The target was a CSD domain-containing protein from Nitrobacteraceae.

Target sequence: MYTGTLVKYLDKRGFGFIAIGAGTDDDRAFFVHISELQKAGVDIPRVGEEFLFDVAEREDGKTRAINLRAL

Starting antibody Fv, numbered sequentially within VH and VL: VH: EVQLQQSGPELVQPGASVKISCKTSGYTFTNFSMHWVKQSHGKSLEWIGGILVKNDRTSYKQSFKDKATLTVDKSSSTAYMELNSLTSEDSAVYYCATLGLRYWGQGTLVTVSA VL: DILLTQSPAILSVSPGERVSFSCRASQSIDVDLHWFQQRINGSPRLLIEYAEFLASGIPSRFSGSGSGTDFTLTINSVESEDIADYYCQQDDGLPYTFGSGTKLEIK

In silico complex, binder last:
Amino acid sequence: MYTGTLVKYLDKRGFGFIAIGAGTDDDRAFFVHISELQKAGVDIPRVGEEFLFDVAEREDGKTRAINLRAL
Amino acid sequence: EVQLQQSGPELVQPGASVKISCKTSGYTFTNFSMHWVKQSHGKSLEWIGGILVKNDRTSYKQSFKDKATLTVDKSSSTAYMELNSLTSEDSAVYYCATLGLRYWGQGTLVTVSA
Amino acid sequence: DILLTQSPAILSVSPGERVSFSCRASQSIDVDLHWFQQRINGSPRLLIEYAEFLASGIPSRFSGSGSGTDFTLTINSVESEDIADYYCQQDDGLPYTFGSGTKLEIK
Repeated sequence: MYTGTLVKYLDKRGFGFIAIGAGTDDDRAFFVHISELQKAGVDIPRVGEEFLFDVAEREDGKTRAINLRAL
Repeated sequence: EVQLQQSGPELVQPGASVKISCKTSGYTFTNFSMHWVKQSHGKSLEWIGGILVKNDRTSYKQSFKDKATLTVDKSSSTAYMELNSLTSEDSAVYYCATLGLRYWGQGTLVTVSA
Repeated sequence: DILLTQSPAILSVSPGERVSFSCRASQSIDVDLHWFQQRINGSPRLLIEYAEFLASGIPSRFSGSGSGTDFTLTINSVESEDIADYYCQQDDGLPYTFGSGTKLEIK
């Protein structure tokens, strides 16, 4: 379970990035699809919104944010 | 700061093996996979494989399955790649990379002499 | 394996010019296309993730576009520090693959 901030979002394509430690030397950002934001009750995503989330990992280690909850 | 420090250059004879190390710092080693990439002189990059550090699960490009072996030492936050049965075609720079391919080591030159 | 074809092999431009790099995939990879810079004697450096997202610390003169099979990296106003090789890379499927690269030269 991580806490992160939506730092980028593409309306037309329906995805963005949630970053842990935004504004620090840590630039760990995770891809998030609009469907995860909608499950968290966010219809219109805005940069700066904060979430609790889990990271899913594909068999090759590629990651994405899942199980979002708005803070 | 995320840092990946690779072992130094290797000059080896055909048929030998080499083990390249990639020591990491600045992030939680077990949270992210480690990937290895080959770059032959003047040529493009080629993904060799990756290892999920948490459980040692590996994936390899088919052409490297019998050539490369990926391992990790969690206690020292170090990843390794062993290349066996070396030929001149294995002469290249080899990179480790993590958080996907976001952070890269400095590369390790392997030269297989005739 | 998913083939990434980069064109042209060499771009030669003057400082301040706008340049574009092309990458074509042999099948749709949606937006799973990433761009890397490699300076002489350097390691690859991530520039763009997921076709369009500028990586942390990368100057805003870099941008990316595309989806499916056709992708473009653009430098709005080339600077001398941009002399490098540029590679596209996909992770839509295994194995990960890279394009053959485009060399950027500054006149």

All structures and effects on binding described here were estimates from a structure prediction model, presumably reasonable but never measured.

Round 1 tested VL E52N in CDR-L2, where the glutamate lay against target Leu10 and Arg13 and formed a salt bridge with the arginine. The variant ranked lower than the starting design, which remained the baseline. It could not be placed reliably on the target, so its contacts were unknown. Asparagine is shorter than glutamate and uncharged, making loss of the salt bridge a likely cause.

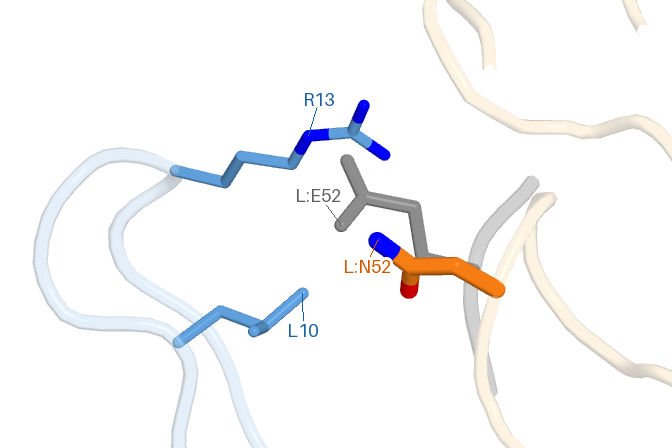
VL E52N beside target Leu10 and Arg13, with the old side chain in gray, the new one in orange and target residues in blue. Each close-up shows one of several predicted models, with close polar atoms joined by dashes; only those that persist from model to model count as bonds in the text.

Round 2 combined VL Y50N+F53L. VL Tyr50 had contacted target Phe15, Phe17, Phe31 and Lys62, while VL Phe53 covered target Lys8, Leu10, Phe15 and Phe17. The calculation disfavored the pair. No dependable binding mode emerged. Removing both rings probably left the aromatic face of the target's strands poorly covered, although the cost could not be assigned to either edit.

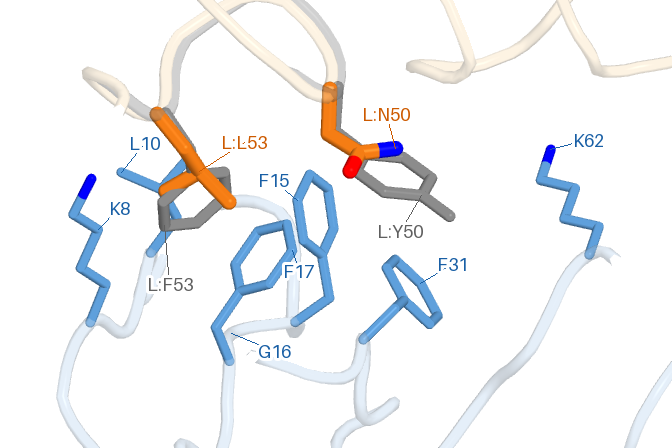
VL Y50N+F53L superposed on the baseline pose, near target Lys8, Leu10, Phe15, Phe17, Phe31 and Lys62.

In round 3, VH L52F replaced a CDR-H2 leucine that rested against target Glu59. Predicted affinity was lower. The modelled pose was too uncertain to interpret, but a rigid, bulky ring may have been hard to accommodate beside this target loop.

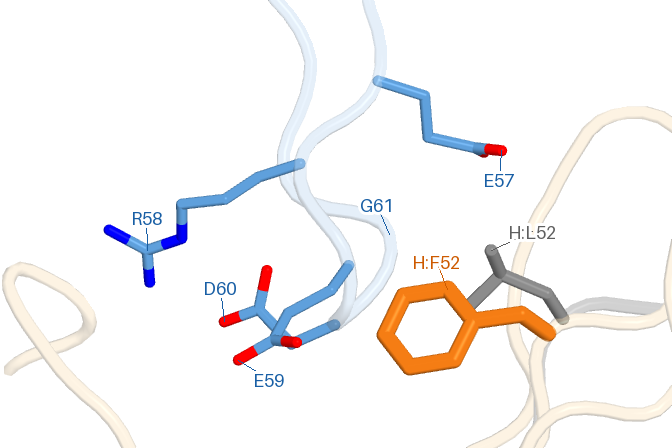
VH L52F superposed on the baseline pose, with target residues Glu57 to Gly61.

Round 4 introduced VL F53V+Y96D, changing the phenylalanine over target Lys8, Leu10, Phe15 and Phe17 and a CDR-L3 tyrosine that packed against and hydrogen-bonded to target Asp60. The combination ranked worse, leaving the starting design as the baseline. Its placement was again unresolved. Valine may have been too short to cover the hydrophobic patch, and the new aspartate may have repelled target Asp60, but these effects were not separated.

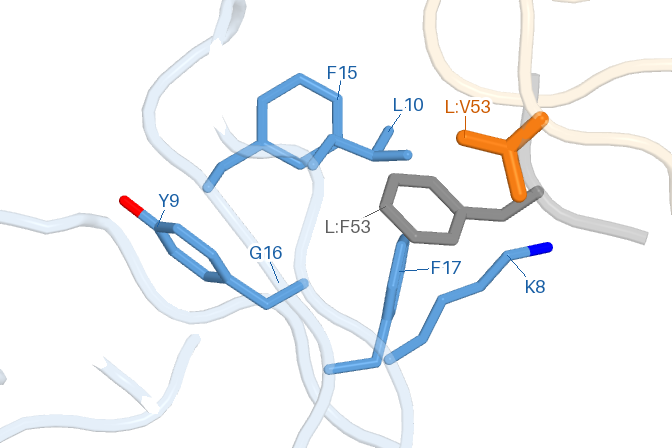
VL F53V with target Lys8, Leu10, Phe15 and Phe17.

Round 5 tested VH G100P + VL Y96H. The glycine, in CDR-H3, had no persistent target contact, whereas the tyrosine engaged target Asp60. This pair was predicted to be beneficial and became the baseline. VL His96 kept a hydrogen bond to target Asp60 without the tyrosine's packing, and VH Pro100 made no lasting contact. Elsewhere, VH Thr28 gained a hydrogen bond to target Asp26, VH Asn31 met target Arg28, and VL Leu94 met target Glu59. Proline may have stiffened CDR-H3, or the smaller histidine may have let neighboring loops settle closer; neither edit could be credited alone.

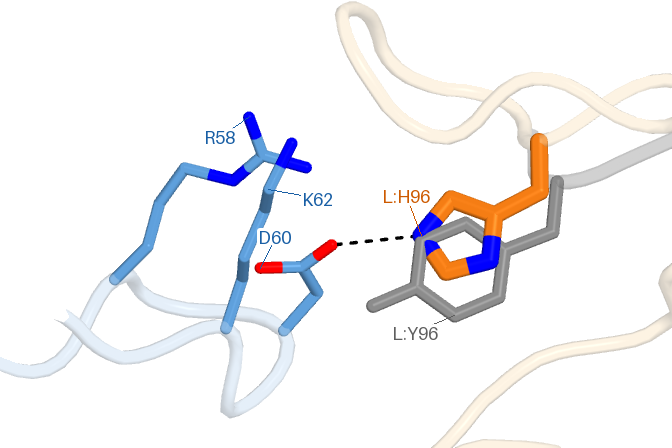
VL Y96H with target Arg58, Asp60 and Lys62.

In round 6, VL L54N altered a CDR-L2 leucine that only grazed target Lys8. The edit was predicted to be roughly neutral and was not carried forward. The asparagine had no consistent partner on the target, and the contact between VH Asn31 and target Arg28 disappeared. This peripheral VL side chain seemed to contribute little.

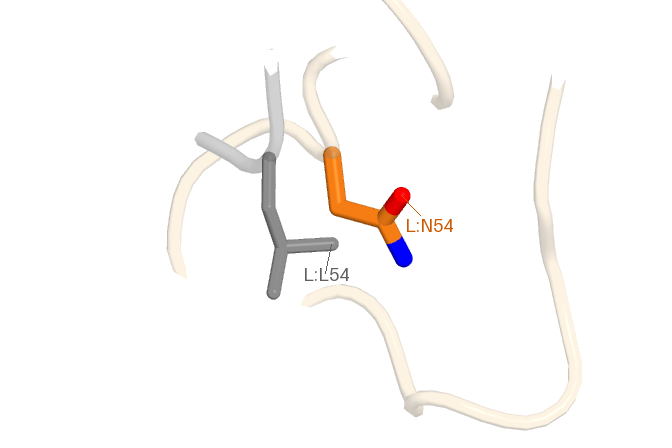
VL L54N, with no target residue near enough to be drawn.

Round 7 made the edit VH L99Y at a CDR-H3 leucine that lacked any stable contact with the target. The variant ranked higher and was adopted as the baseline. The tyrosine packed against target Gly61 and Lys62, and VH Ser33 regained a hydrogen bond to the backbone of target Asp60 that had been present in the starting design. The longer aromatic side chain probably filled space beside this part of the target, where glycine allows a ring to approach the backbone closely.

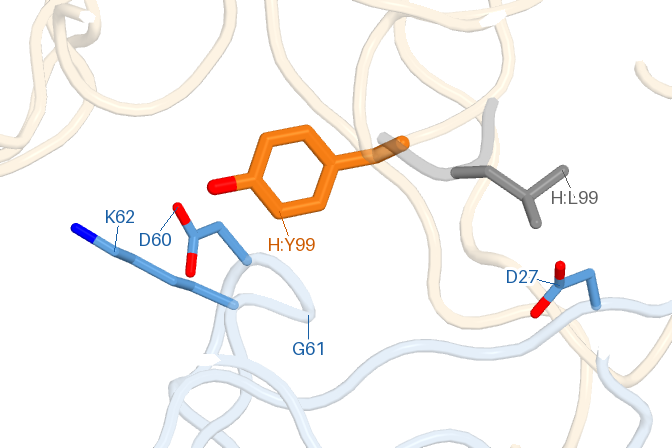
VH L99Y with target Asp27, Asp60, Gly61 and Lys62.

Round 8 examined VH L52Y, at a leucine that now touched target Glu57, Asp60 and Gly61. It was disfavored by the calculation. The tyrosine retained only target Glu57, and VH Ser33 lost its backbone hydrogen bond, although VH Arg57 gained a salt bridge to target Glu57 and a hydrogen bond to the backbone of target Arg58. Together with round 3, this suggested that an aromatic ring at VH position 52 disturbed the seating of the Asp60 loop.

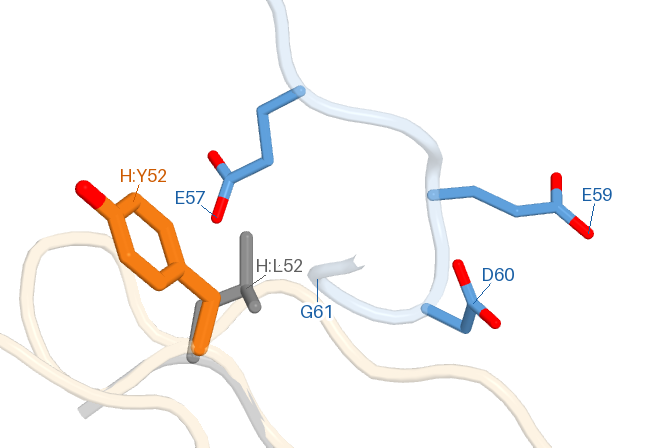
VH L52Y with target Glu57, Glu59, Asp60 and Gly61.

Round 9 applied VH Y99L + VL H96Y, replacing the tyrosine on target Gly61 and Lys62 and the histidine bonded to target Asp60 with their original residues. Predicted affinity was far lower. The pose shifted: VH Leu99 lay against target Arg28, while VL Tyr96 packed against target Asp60 and bonded to its backbone. CDR-H1 gave up contacts with target Asp26 and Arg28 and picked up Tyr2, Phe30 and Thr63. VH Pro100, which was still present, was apparently insufficient to hold the baseline arrangement.

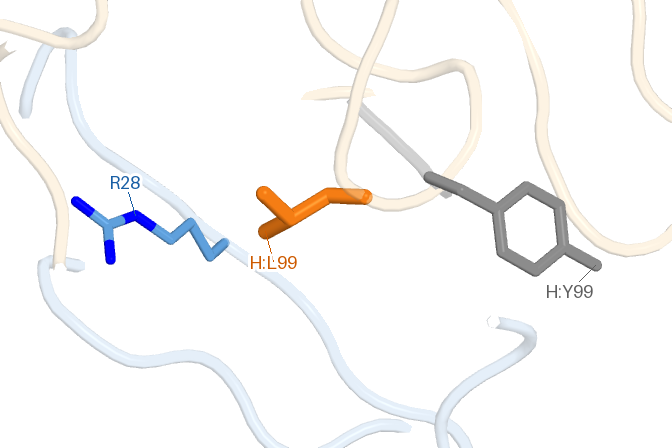
VH Y99L near target Arg28, with the baseline binder superposed on the variant's pose.

Round 10 combined VH L52M + VL A51V + VL F53L. VH Leu52 had contacted target Glu57, Asp60 and Gly61, VL Ala51 had no regular contact, and VL Phe53 lay over target Lys8, Leu10, Phe15 and Phe17. The calculation favored this variant, which became the baseline. VH Met52 packed along target Glu57, Glu59 and Gly61, VL Val51 reached target Arg13, and VL Leu53 kept its predecessor's partners except Phe15. VL Asp91 no longer packed against target Lys62. Flexible methionine may have followed the loop where rings could not, and valine added nonpolar surface, but no edit was isolated. The tolerance of VL Leu53 here pointed to VL Y50N as the likelier liability in round 2.

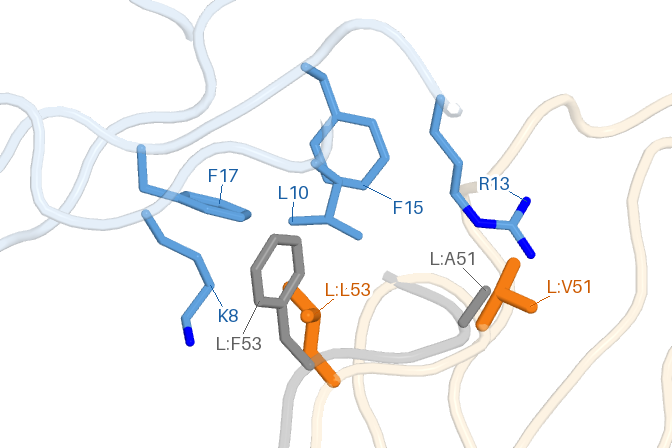
VL A51V+F53L with target Lys8, Leu10, Arg13, Phe15 and Phe17.

In round 11, VL E52N+A55K changed the glutamate that contacted target Leu10 and paired with Arg13, along with a CDR-L2 alanine that had no sustained contact. The variant ranked worse. VL Asn52 only brushed target Arg13, VL Val51 lost its contact with that arginine, and VL Lys55 found no stable partner. As in round 1, removal of the salt bridge was the most plausible explanation.

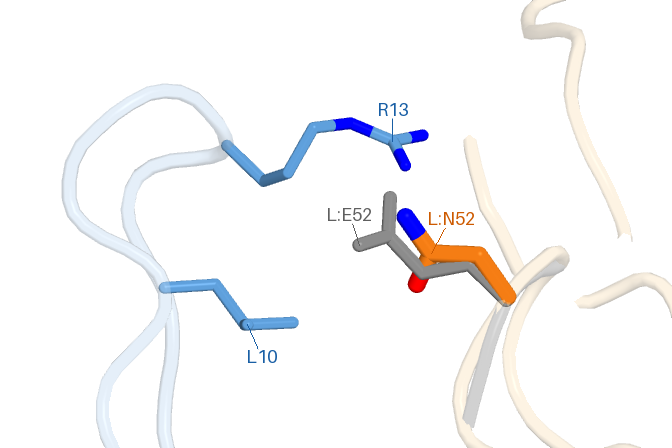
VL E52N with target Leu10 and Arg13.

Round 12 tested VH H35N in CDR-H1, where the histidine sat against target Asp60 and hydrogen-bonded to its backbone. This edit was predicted to be deleterious. The asparagine did not engage the target consistently, and VH Ser59 also lost its packing against target Asp60. Although asparagine can form hydrogen bonds, it was probably too short to replace the imidazole here.

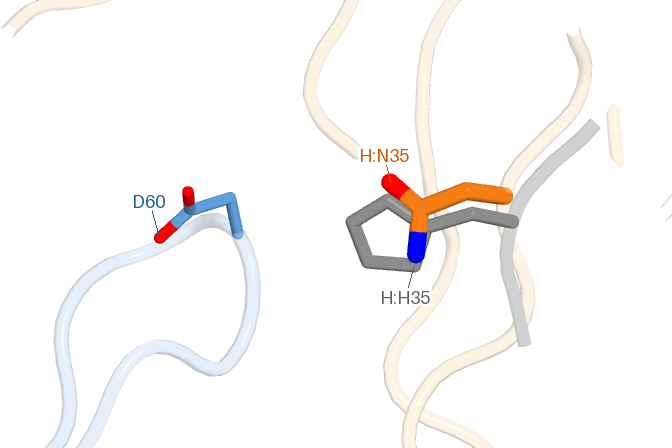
VH H35N with target Asp60.

Round 13 introduced VH S33M + VH Y99K + VL A55K. The serine had bonded to the backbone of target Asp60, the tyrosine had covered target Gly61 and Lys62, and the alanine had made no lasting contact. The combination ranked lower. VH Lys99 formed a salt bridge with target Asp27 and hydrogen bonds to the backbone of Asp25 and Asp27, while VL Lys55 remained unengaged. VH Met33 and VL His96 packed against target Asp60, and VL Asp91 against target Lys62, but VH His35 lost its hold on target Asp60 and VH Met52 left target Gly61. The new charge pair apparently did not compensate for disruption around the Asp60 loop.

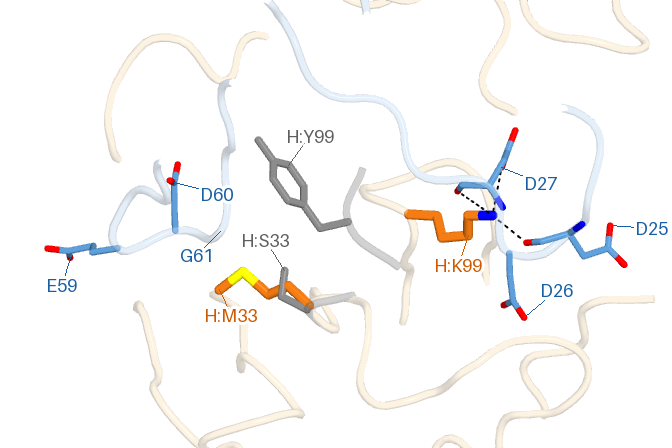
VH S33M+Y99K with target Asp25 to Asp27 and Glu59 to Gly61, the baseline binder superposed on the variant's pose.

Round 14 isolated VH S33M, removing the hydroxyl that bonded to the backbone of target Asp60. It ranked far worse than the baseline. The methionine lay against target Asp60 and Gly61, and VL Asp91 and VL His96 gained the same packing as in round 13. However, VH His35 again lost its contacts with target Asp60, and VH Ser59 lost a hydrogen bond to target Glu59. The larger side chain probably crowded out a polar network that extra packing could not replace. The milder outcome of round 13 suggested partial compensation by its other edits.

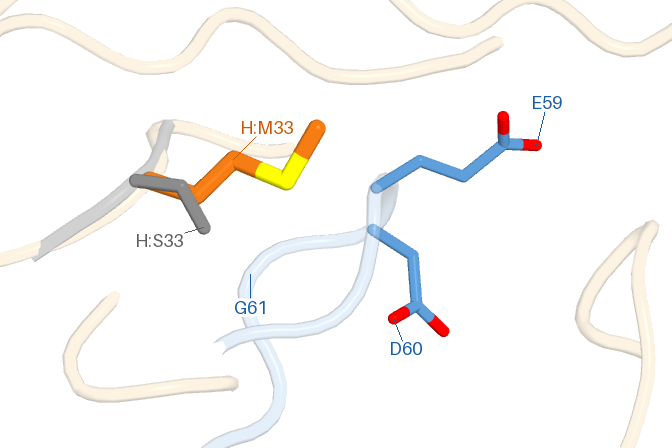
VH S33M with target Glu59, Asp60 and Gly61.

Round 15 paired VH S33M + VL V31Q, changing the same serine and a CDR-L1 valine that touched target Phe15. Predicted affinity was much lower. In a shifted pose, VL Gln31 still contacted target Phe15, and VL Asp91 gained packing against target Lys62. VH Met33 lay on target Asp60 and Gly61 and made a backbone hydrogen bond to target Glu57. The VH His35 and VH Ser59 interactions lost in round 14 were again absent, so the methionine could plausibly account for the result, leaving the glutamine's effect unclear.

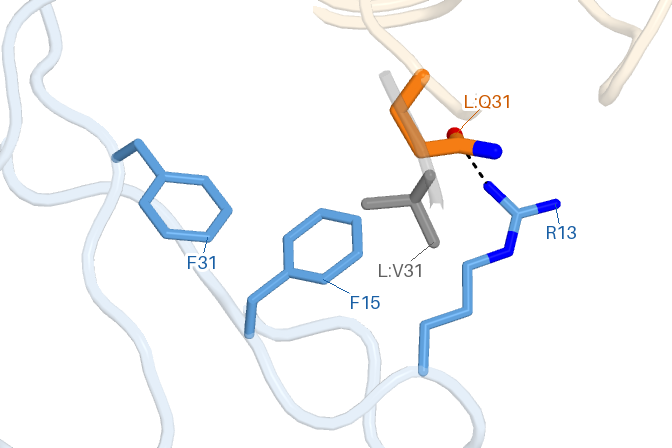
VL V31Q with target Arg13, Phe15 and Phe31.

Round 16 tested VH F32Q + VL E52N + VL A55K. VH Phe32 had rested on target Arg28, VL Glu52 had engaged target Leu10 and Arg13, and VL Ala55 had no persistent contact. The calculation disfavored the set, and the baseline was retained. Neither VH Gln32 nor VL Lys55 held a target contact, and VL Asn52 made only marginal contact with target Arg13. Loss of the salt bridge and of aromatic packing against target Arg28 may both have contributed.

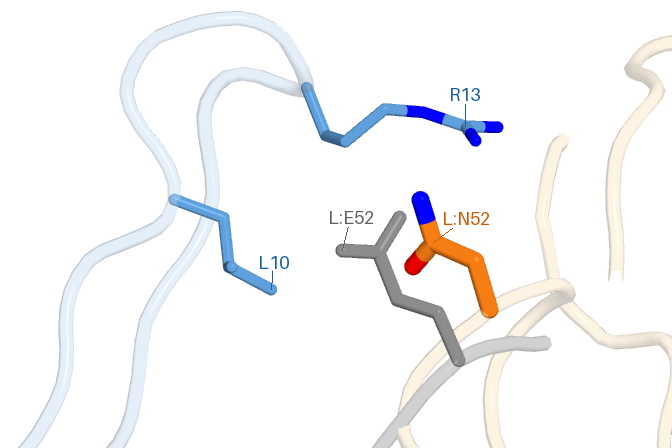
VL E52N alongside target Leu10 and Arg13.

The best design was that of round 10, carrying VH L52M+L99Y+G100P and VL A51V+F53L+Y96H. It ranked far higher than the starting design, and its interface was predicted with confidence.

Best design: VH: EVQLQQSGPELVQPGASVKISCKTSGYTFTNFSMHWVKQSHGKSLEWIGGIMVKNDRTSYKQSFKDKATLTVDKSSSTAYMELNSLTSEDSAVYYCATYPLRYWGQGTLVTVSA VL: DILLTQSPAILSVSPGERVSFSCRASQSIDVDLHWFQQRINGSPRLLIEYVELLASGIPSRFSGSGSGTDFTLTINSVESEDIADYYCQQDDGLPHTFGSGTKLEIK

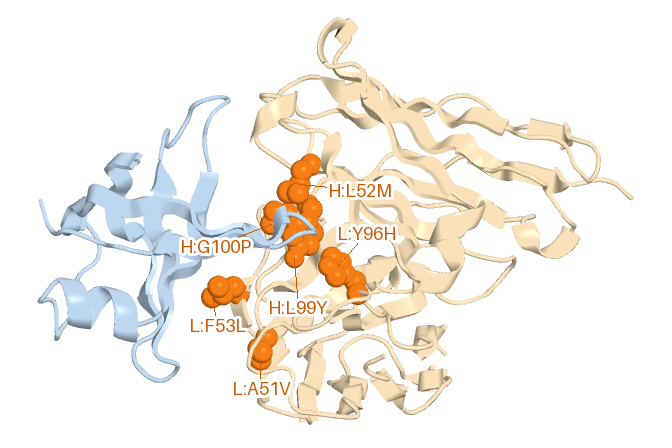
The whole final complex, with the target in pale blue, the binder in pale orange and side chains that differ from the start as orange spheres.

Overall, the predictions favored a binder that closely enclosed the target segment from Glu57 to Lys62. This called for a small hydroxyl side chain at VH position 33 and histidine at VH position 35, both bonded to the backbone of target Asp60, and tyrosine at VH position 99 against target Gly61 and Lys62. A non-aromatic hydrophobic residue, leucine or methionine, suited VH position 52. VL His96 and VH Pro100 were favored as a pair. VL Asp32, Asp91 and Asp92 supplied polar contacts to target Arg58 and Lys62 but were never varied.

On the target's hydrophobic face, the preferred design placed VL Tyr50 over target Phe15, Phe17 and Phe31, with leucine at VL position 53. It held target Arg13 through a salt bridge from VL Glu52, flanked by VL Val51, and kept VH Phe32 against target Arg28. The predictions argued against methionine at VH position 33, aromatic rings at VH position 52, and asparagine at VH position 35 or VL position 52. Less certainly, because they appeared only in combinations, they also argued against aspartate at VL position 96 and removal of the rings at VL position 50 or VH position 32. New contacts did not improve predicted binding when they came at the expense of the hydrogen bonds to the backbone of target Asp60.